Scientist: Which surface of the target does the binder cover? The target is an AAA+ ATPase domain-containing protein from Lachnospiraceae, and the binder is a nanobody.

Target: MFSEPVVMDELHSIHTSFVLNFYFQNNITFLMGDSGIGKSFIYSILQETSVEDERIICINYLDVHKNIFYIIQNAKKKLVIIDNADSLLTDEMRKWIAFDRDNQYLIIGRNPSNLMLTKENLFELIRKEESGIISFSIKNIFD

Starting nanobody: DVQLVESGGGLVQPGGSLRLSCAASESISDFPYVAWYRQGPGEQRELVAVITRWGFQEYADSVKGRFTISRDNAKNMVYLLMSNLRPEDTAVYYCNRHSDGPWGQGTQVTVSS

Colleague: Mostly loops: target M32 to D34, R110 to L122, and I141 and F142, with E124 on a strand. Numbering runs sequentially along each chain, without an antibody scheme. All structures and outcomes here come from computation, not experiment.

Scientist: Binder Y33 touches target M32, T52 touches P112, and E58 lies against T118, K119, L122 and F142. Is the variant with Y33->W, T52->D and E58->V predicted to strengthen or weaken binding?

Colleague: Predicted to weaken it. No reliable pose emerges, so I can't single out a mutation.

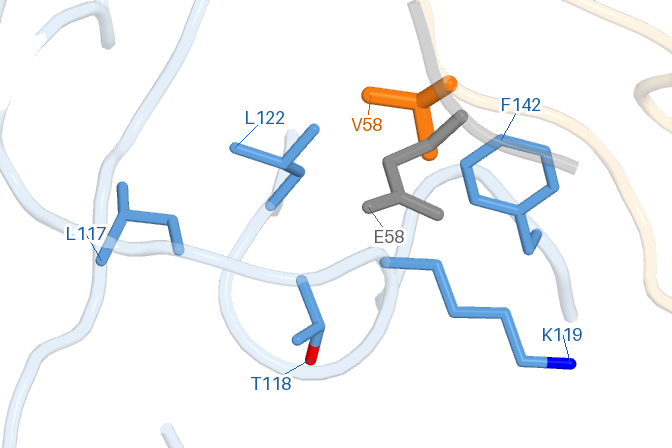
E58->V near target K119, L122 and F142, with the old side chain gray, the new one orange and target residues blue. The close-ups each come from a single predicted structure, whose polar contacts are dashed; the text counts only contacts that most of the models share.

Scientist: Binder P32 rests on target D34, and S99 hydrogen-bonds to E124. How would you classify P32->G with S99->D?

Colleague: Affinity-reducing, by prediction, with the placement uncertain. Glycine may loosen CDR1, and aspartate may repel E124.

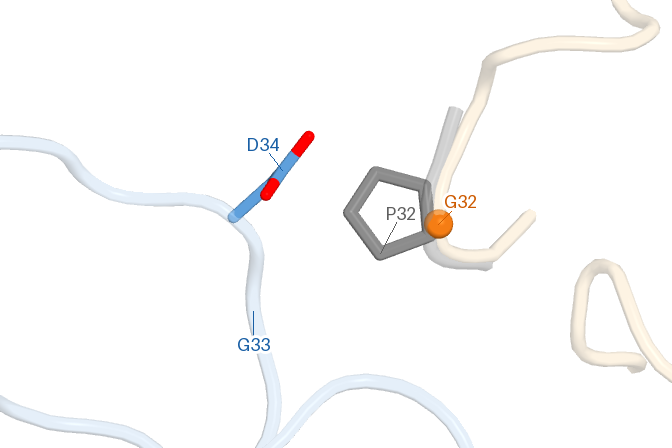
P32->G near target G33 and D34, overlaid on the earlier pose.

Scientist: Binder F56 covers target P112, L117 and L122. Is F56->L, with T52->N and S99->H, better, worse or the same?

Colleague: Predicted to be worse, without a dependable pose. Leucine may cover that hydrophobic patch less fully, though the other mutations could matter as much.

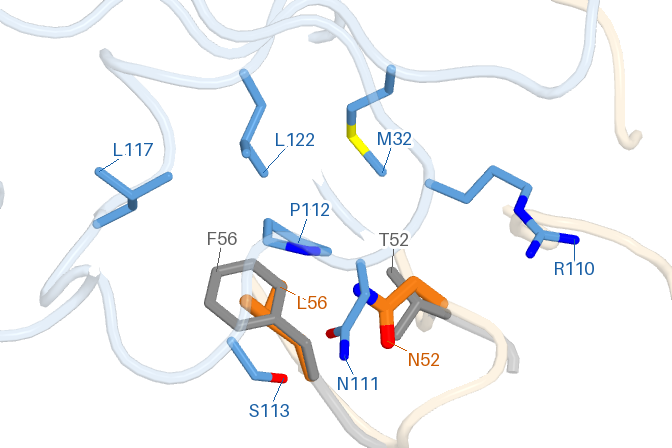
F56->L and T52->N near target P112, L117 and L122, overlaid on the earlier pose.

Scientist: At the same patch and the E124 contact, what do F56->H and S99->L do?

Colleague: They are predicted to weaken binding, and the placement is again unclear. Histidine is more polar than phenylalanine, and leucine's side chain cannot hydrogen-bond.

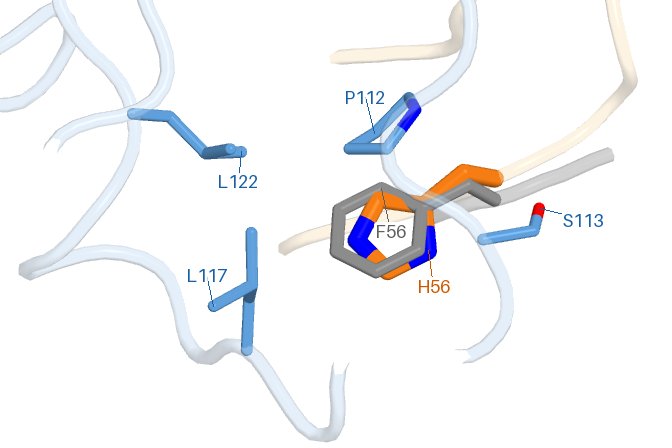
F56->H near target P112, L117 and L122.

Scientist: In CDR1, binder D30 and F31 make no steady contact, while P32 meets target D34. How do D30->N, F31->M and P32->A classify?

Colleague: Affinity-enhancing in the model, so this becomes the working design. A32 nestles against target G33, D34 and R110, with a backbone hydrogen bond to D34, which N30 and M31 only graze. Binder H98 also gains contact with E124 and a hydrogen bond to the L125 backbone. Removing proline may let the loop settle closer, but the mutations share the credit.

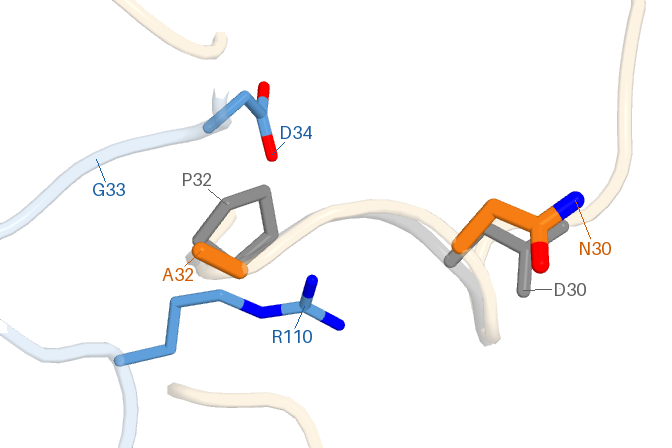
P32->A and D30->N near target G33, D34 and R110.

Scientist: In CDR2, binder R53 sits near target R110, and E58 still touches T118, K119, L122 and F142. Are R53->S and E58->A better or worse than the working design?

Colleague: Far better, as predicted, and both carry forward. S53 just brushes R110, and A58 keeps K119 and F142. Serine probably relieves repulsion between the arginines, and alanine may suit the partly hydrophobic site better than glutamate.

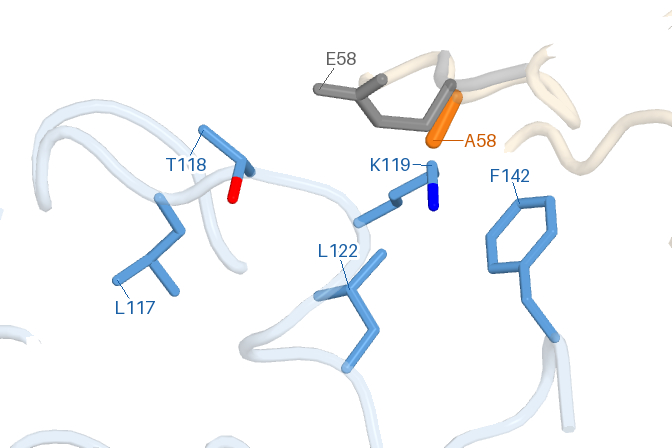
E58->A near target K119, L122 and F142.

Scientist: Binder A32 has its backbone bond to target D34, and H98 contacts E124 and L125. Do A32->P and H98->D strengthen or weaken binding?

Colleague: They are predicted to weaken it greatly, leaving no trustworthy pose. Proline constrains the backbone and lacks an amide hydrogen, while aspartate may repel E124.

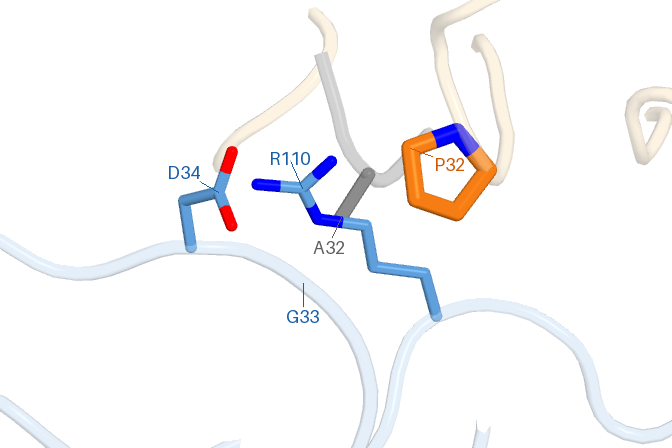
A32->P near target G33, D34 and R110.

Scientist: Binder M31 grazes target D34, and Y59 grazes K119 and F142. Where do M31->Y and Y59->M fall?

Colleague: Strongly affinity-reducing in the prediction. Y31 still skims D34, M59 has no lasting contact, and binder Y33 picks up I141. These small shifts don't explain the loss.

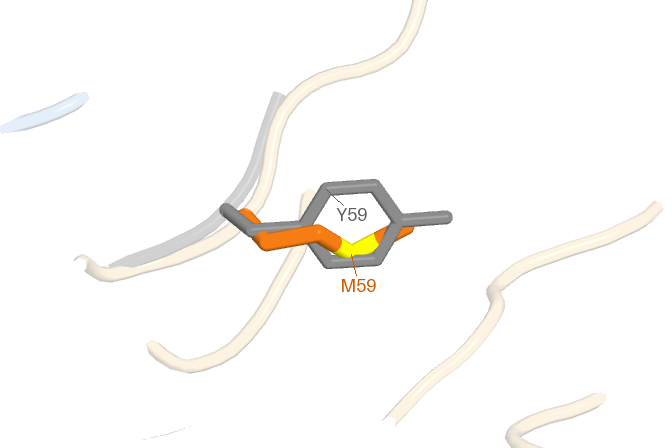
Y59->M, with the old binder overlaid on the new pose and no target residue close enough to draw.

Scientist: Binder Y33 now touches target M32 and hydrogen-bonds to E124, A58 meets K119 and F142, and R97 forms a salt bridge with D34. How do Y33->F, A58->F and R97->Y compare?

Colleague: Far worse in the model, which finds no convincing placement. The variant removes the tyrosine hydroxyl and the salt bridge's positive charge, and may crowd position 58.

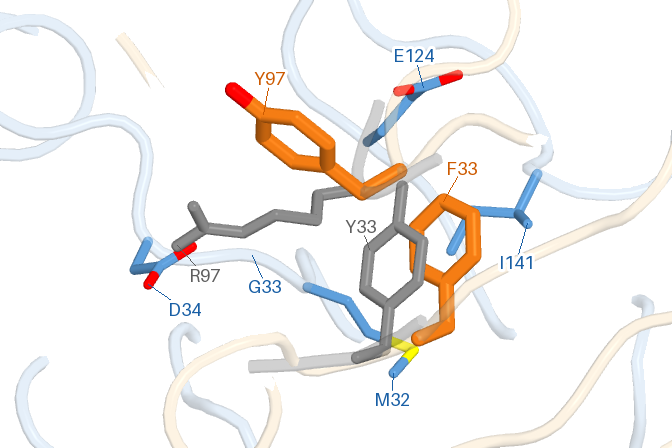
Y33->F and R97->Y near target M32, D34 and E124.

Scientist: With Y33 and A58 making those same contacts, and binder S53 brushing target R110, what about Y33->I, S53->N and A58->P?

Colleague: Predicted to weaken binding sharply, with the pose unresolved. Losing the aromatic ring or putting proline into a strand could each be responsible.

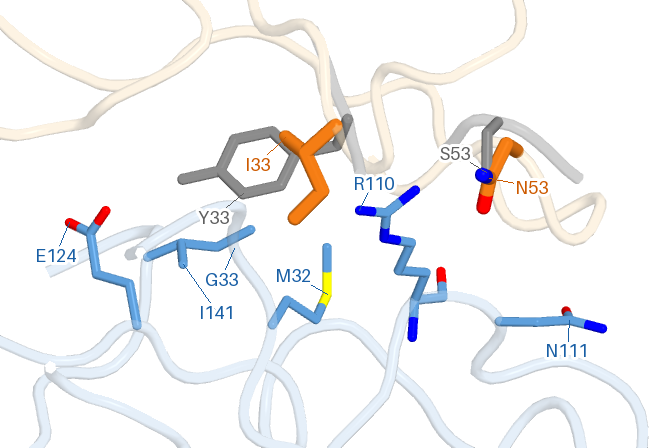
Y33->I and S53->N near target M32, R110 and E124, overlaid on the earlier pose.

Scientist: Binder W54 lies against target R110 and N111, and H98 still contacts E124 and L125. How would you classify W54->D with H98->S?

Colleague: Affinity-enhancing, as computed, and it becomes the working design. D54 keeps N111 and hydrogen-bonds to S113. S98 makes no steady contact, and E124 loses its hydrogen bonds to binder Y33 and the S99 backbone. A small acid may suit this polar loop near R110 well enough to offset that, though neither mutation appears alone.

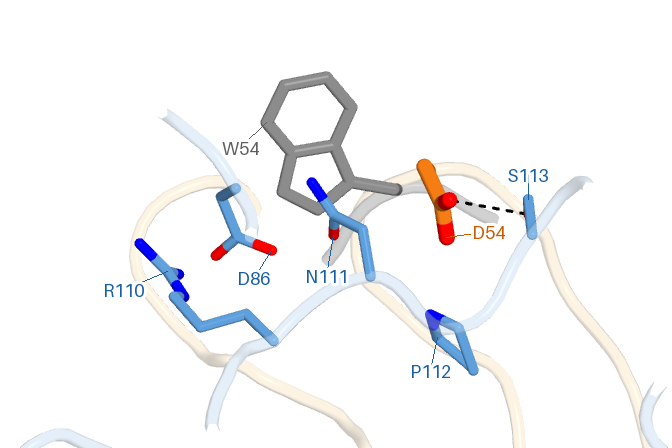
W54->D near target R110, N111 and S113.

Scientist: Binder S29 grazes target R110, and S99 retains a hydrogen bond to E124. Are S29->G and S99->R better, worse or the same?

Colleague: About the same by prediction, so the working design stays. G29 still skims R110. R99 forms a salt bridge with E124 and hydrogen-bonds to the I141 and D143 backbones, but repulsion from nearby target K139 may cancel the benefit.

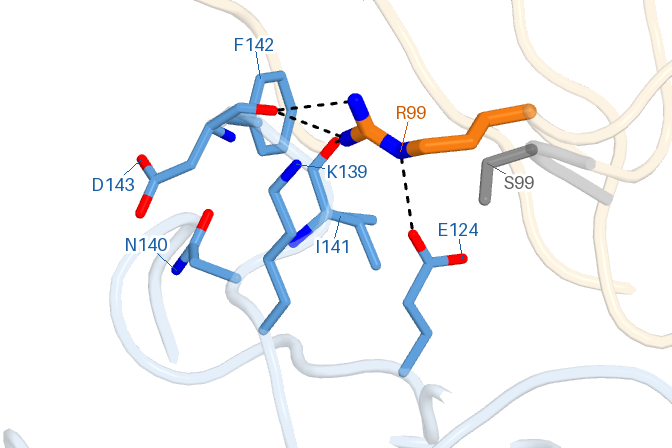
S99->R near target E124, K139, I141 and D143.

Scientist: Binder V50 rests against target I141 and F142. Does V50->T, with S99->G at the E124 contact, strengthen or weaken binding?

Colleague: It is predicted to weaken it considerably. T50 keeps only F142, and G99 has no stable contact. Reduced hydrophobic packing and the missing hydrogen bond may both contribute.

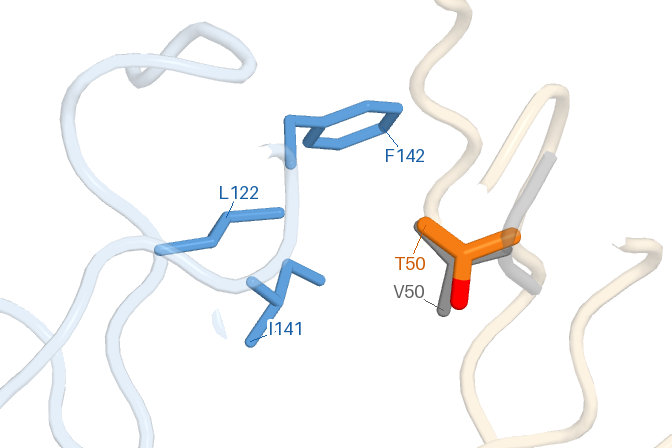
V50->T near target I141 and F142.

Scientist: Binder A32 fits against target G33, D34 and R110. M31 skims the latter two, and Y59 skims K119 and F142. How do M31->Q, A32->E and Y59->M classify?

Colleague: Strongly affinity-reducing in the model. Q31 hydrogen-bonds to the target D86 backbone, and E32 pairs with R110 but sits near the like-charged D34. M59 keeps its light contacts and F56 gains S113. Binder N30 loses its backbone bond to R110, and V50 loses I141 and F142, suggesting that the binder shifts.

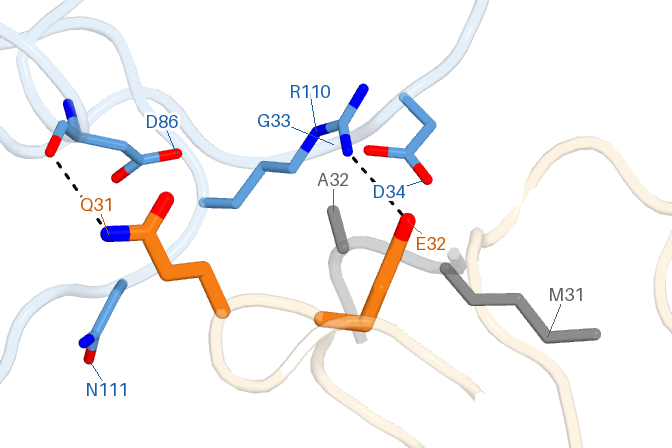
A32->E and M31->Q near target D34, D86 and R110.

Scientist: Binder Y33 covers target M32 and G33, and T52 touches P112. How do Y33->I and T52->I compare with the working design?

Colleague: Predicted to be far worse, with no credible pose. Isoleucine may fail to replace the flat ring at 33, or be too bulky at 52.

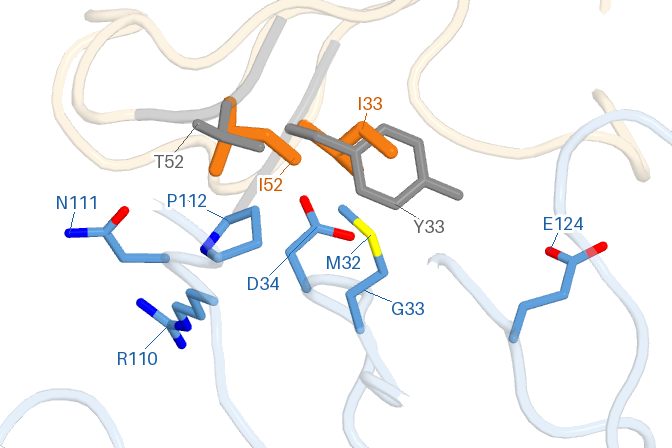
T52->I and Y33->I near target M32, G33 and P112.

Scientist: Which design comes out best overall?

Colleague: The one carrying D30->N, F31->M, P32->A, R53->S, W54->D, E58->A and H98->S. Its predicted binding is far better than the start's, with a confidently modelled interface.

Final nanobody: DVQLVESGGGLVQPGGSLRLSCAASESISNMAYVAWYRQGPGEQRELVAVITSDGFQAYADSVKGRFTISRDNAKNMVYLLMSNLRPEDTAVYYCNRSSDGPWGQGTQVTVSS

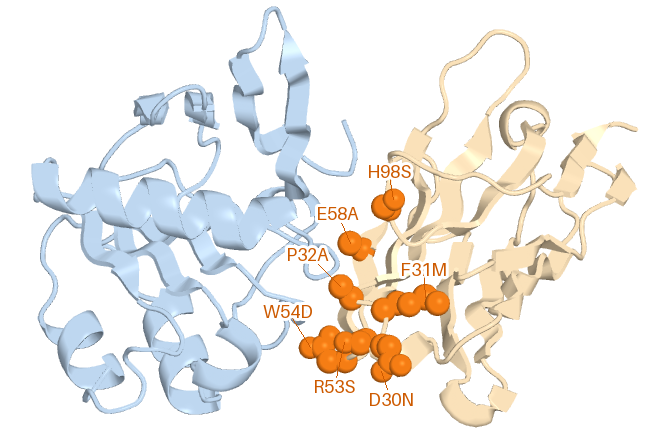
The whole final complex, with the target pale blue, the binder pale orange and side chains that differ from the start as orange spheres.

Scientist: So what does this target want from a binder?

Colleague: The predictions favor hydrophobic cover in two places: binder F56 and the methyl-bearing T52 around target P112, with F56 reaching L117 and L122, and binder L47, V50, A58 and A60 around I141 and F142. They favor a small residue at 32, whose backbone bonds to target D34, and tyrosine at 33 over M32 and G33. Small polar side chains suit 53 and 54, hydrogen-bonding to N111 and S113. Binder R97 and D61 pair with target D34 and K119, and serine or arginine at 99 engages E124.

The predictions disfavor like charges near target R110, D34 or E124, proline at 32, and replacing binder Y33, V50, T52, F56 or Y59. Because every variant combines mutations, each single-position preference remains an inference.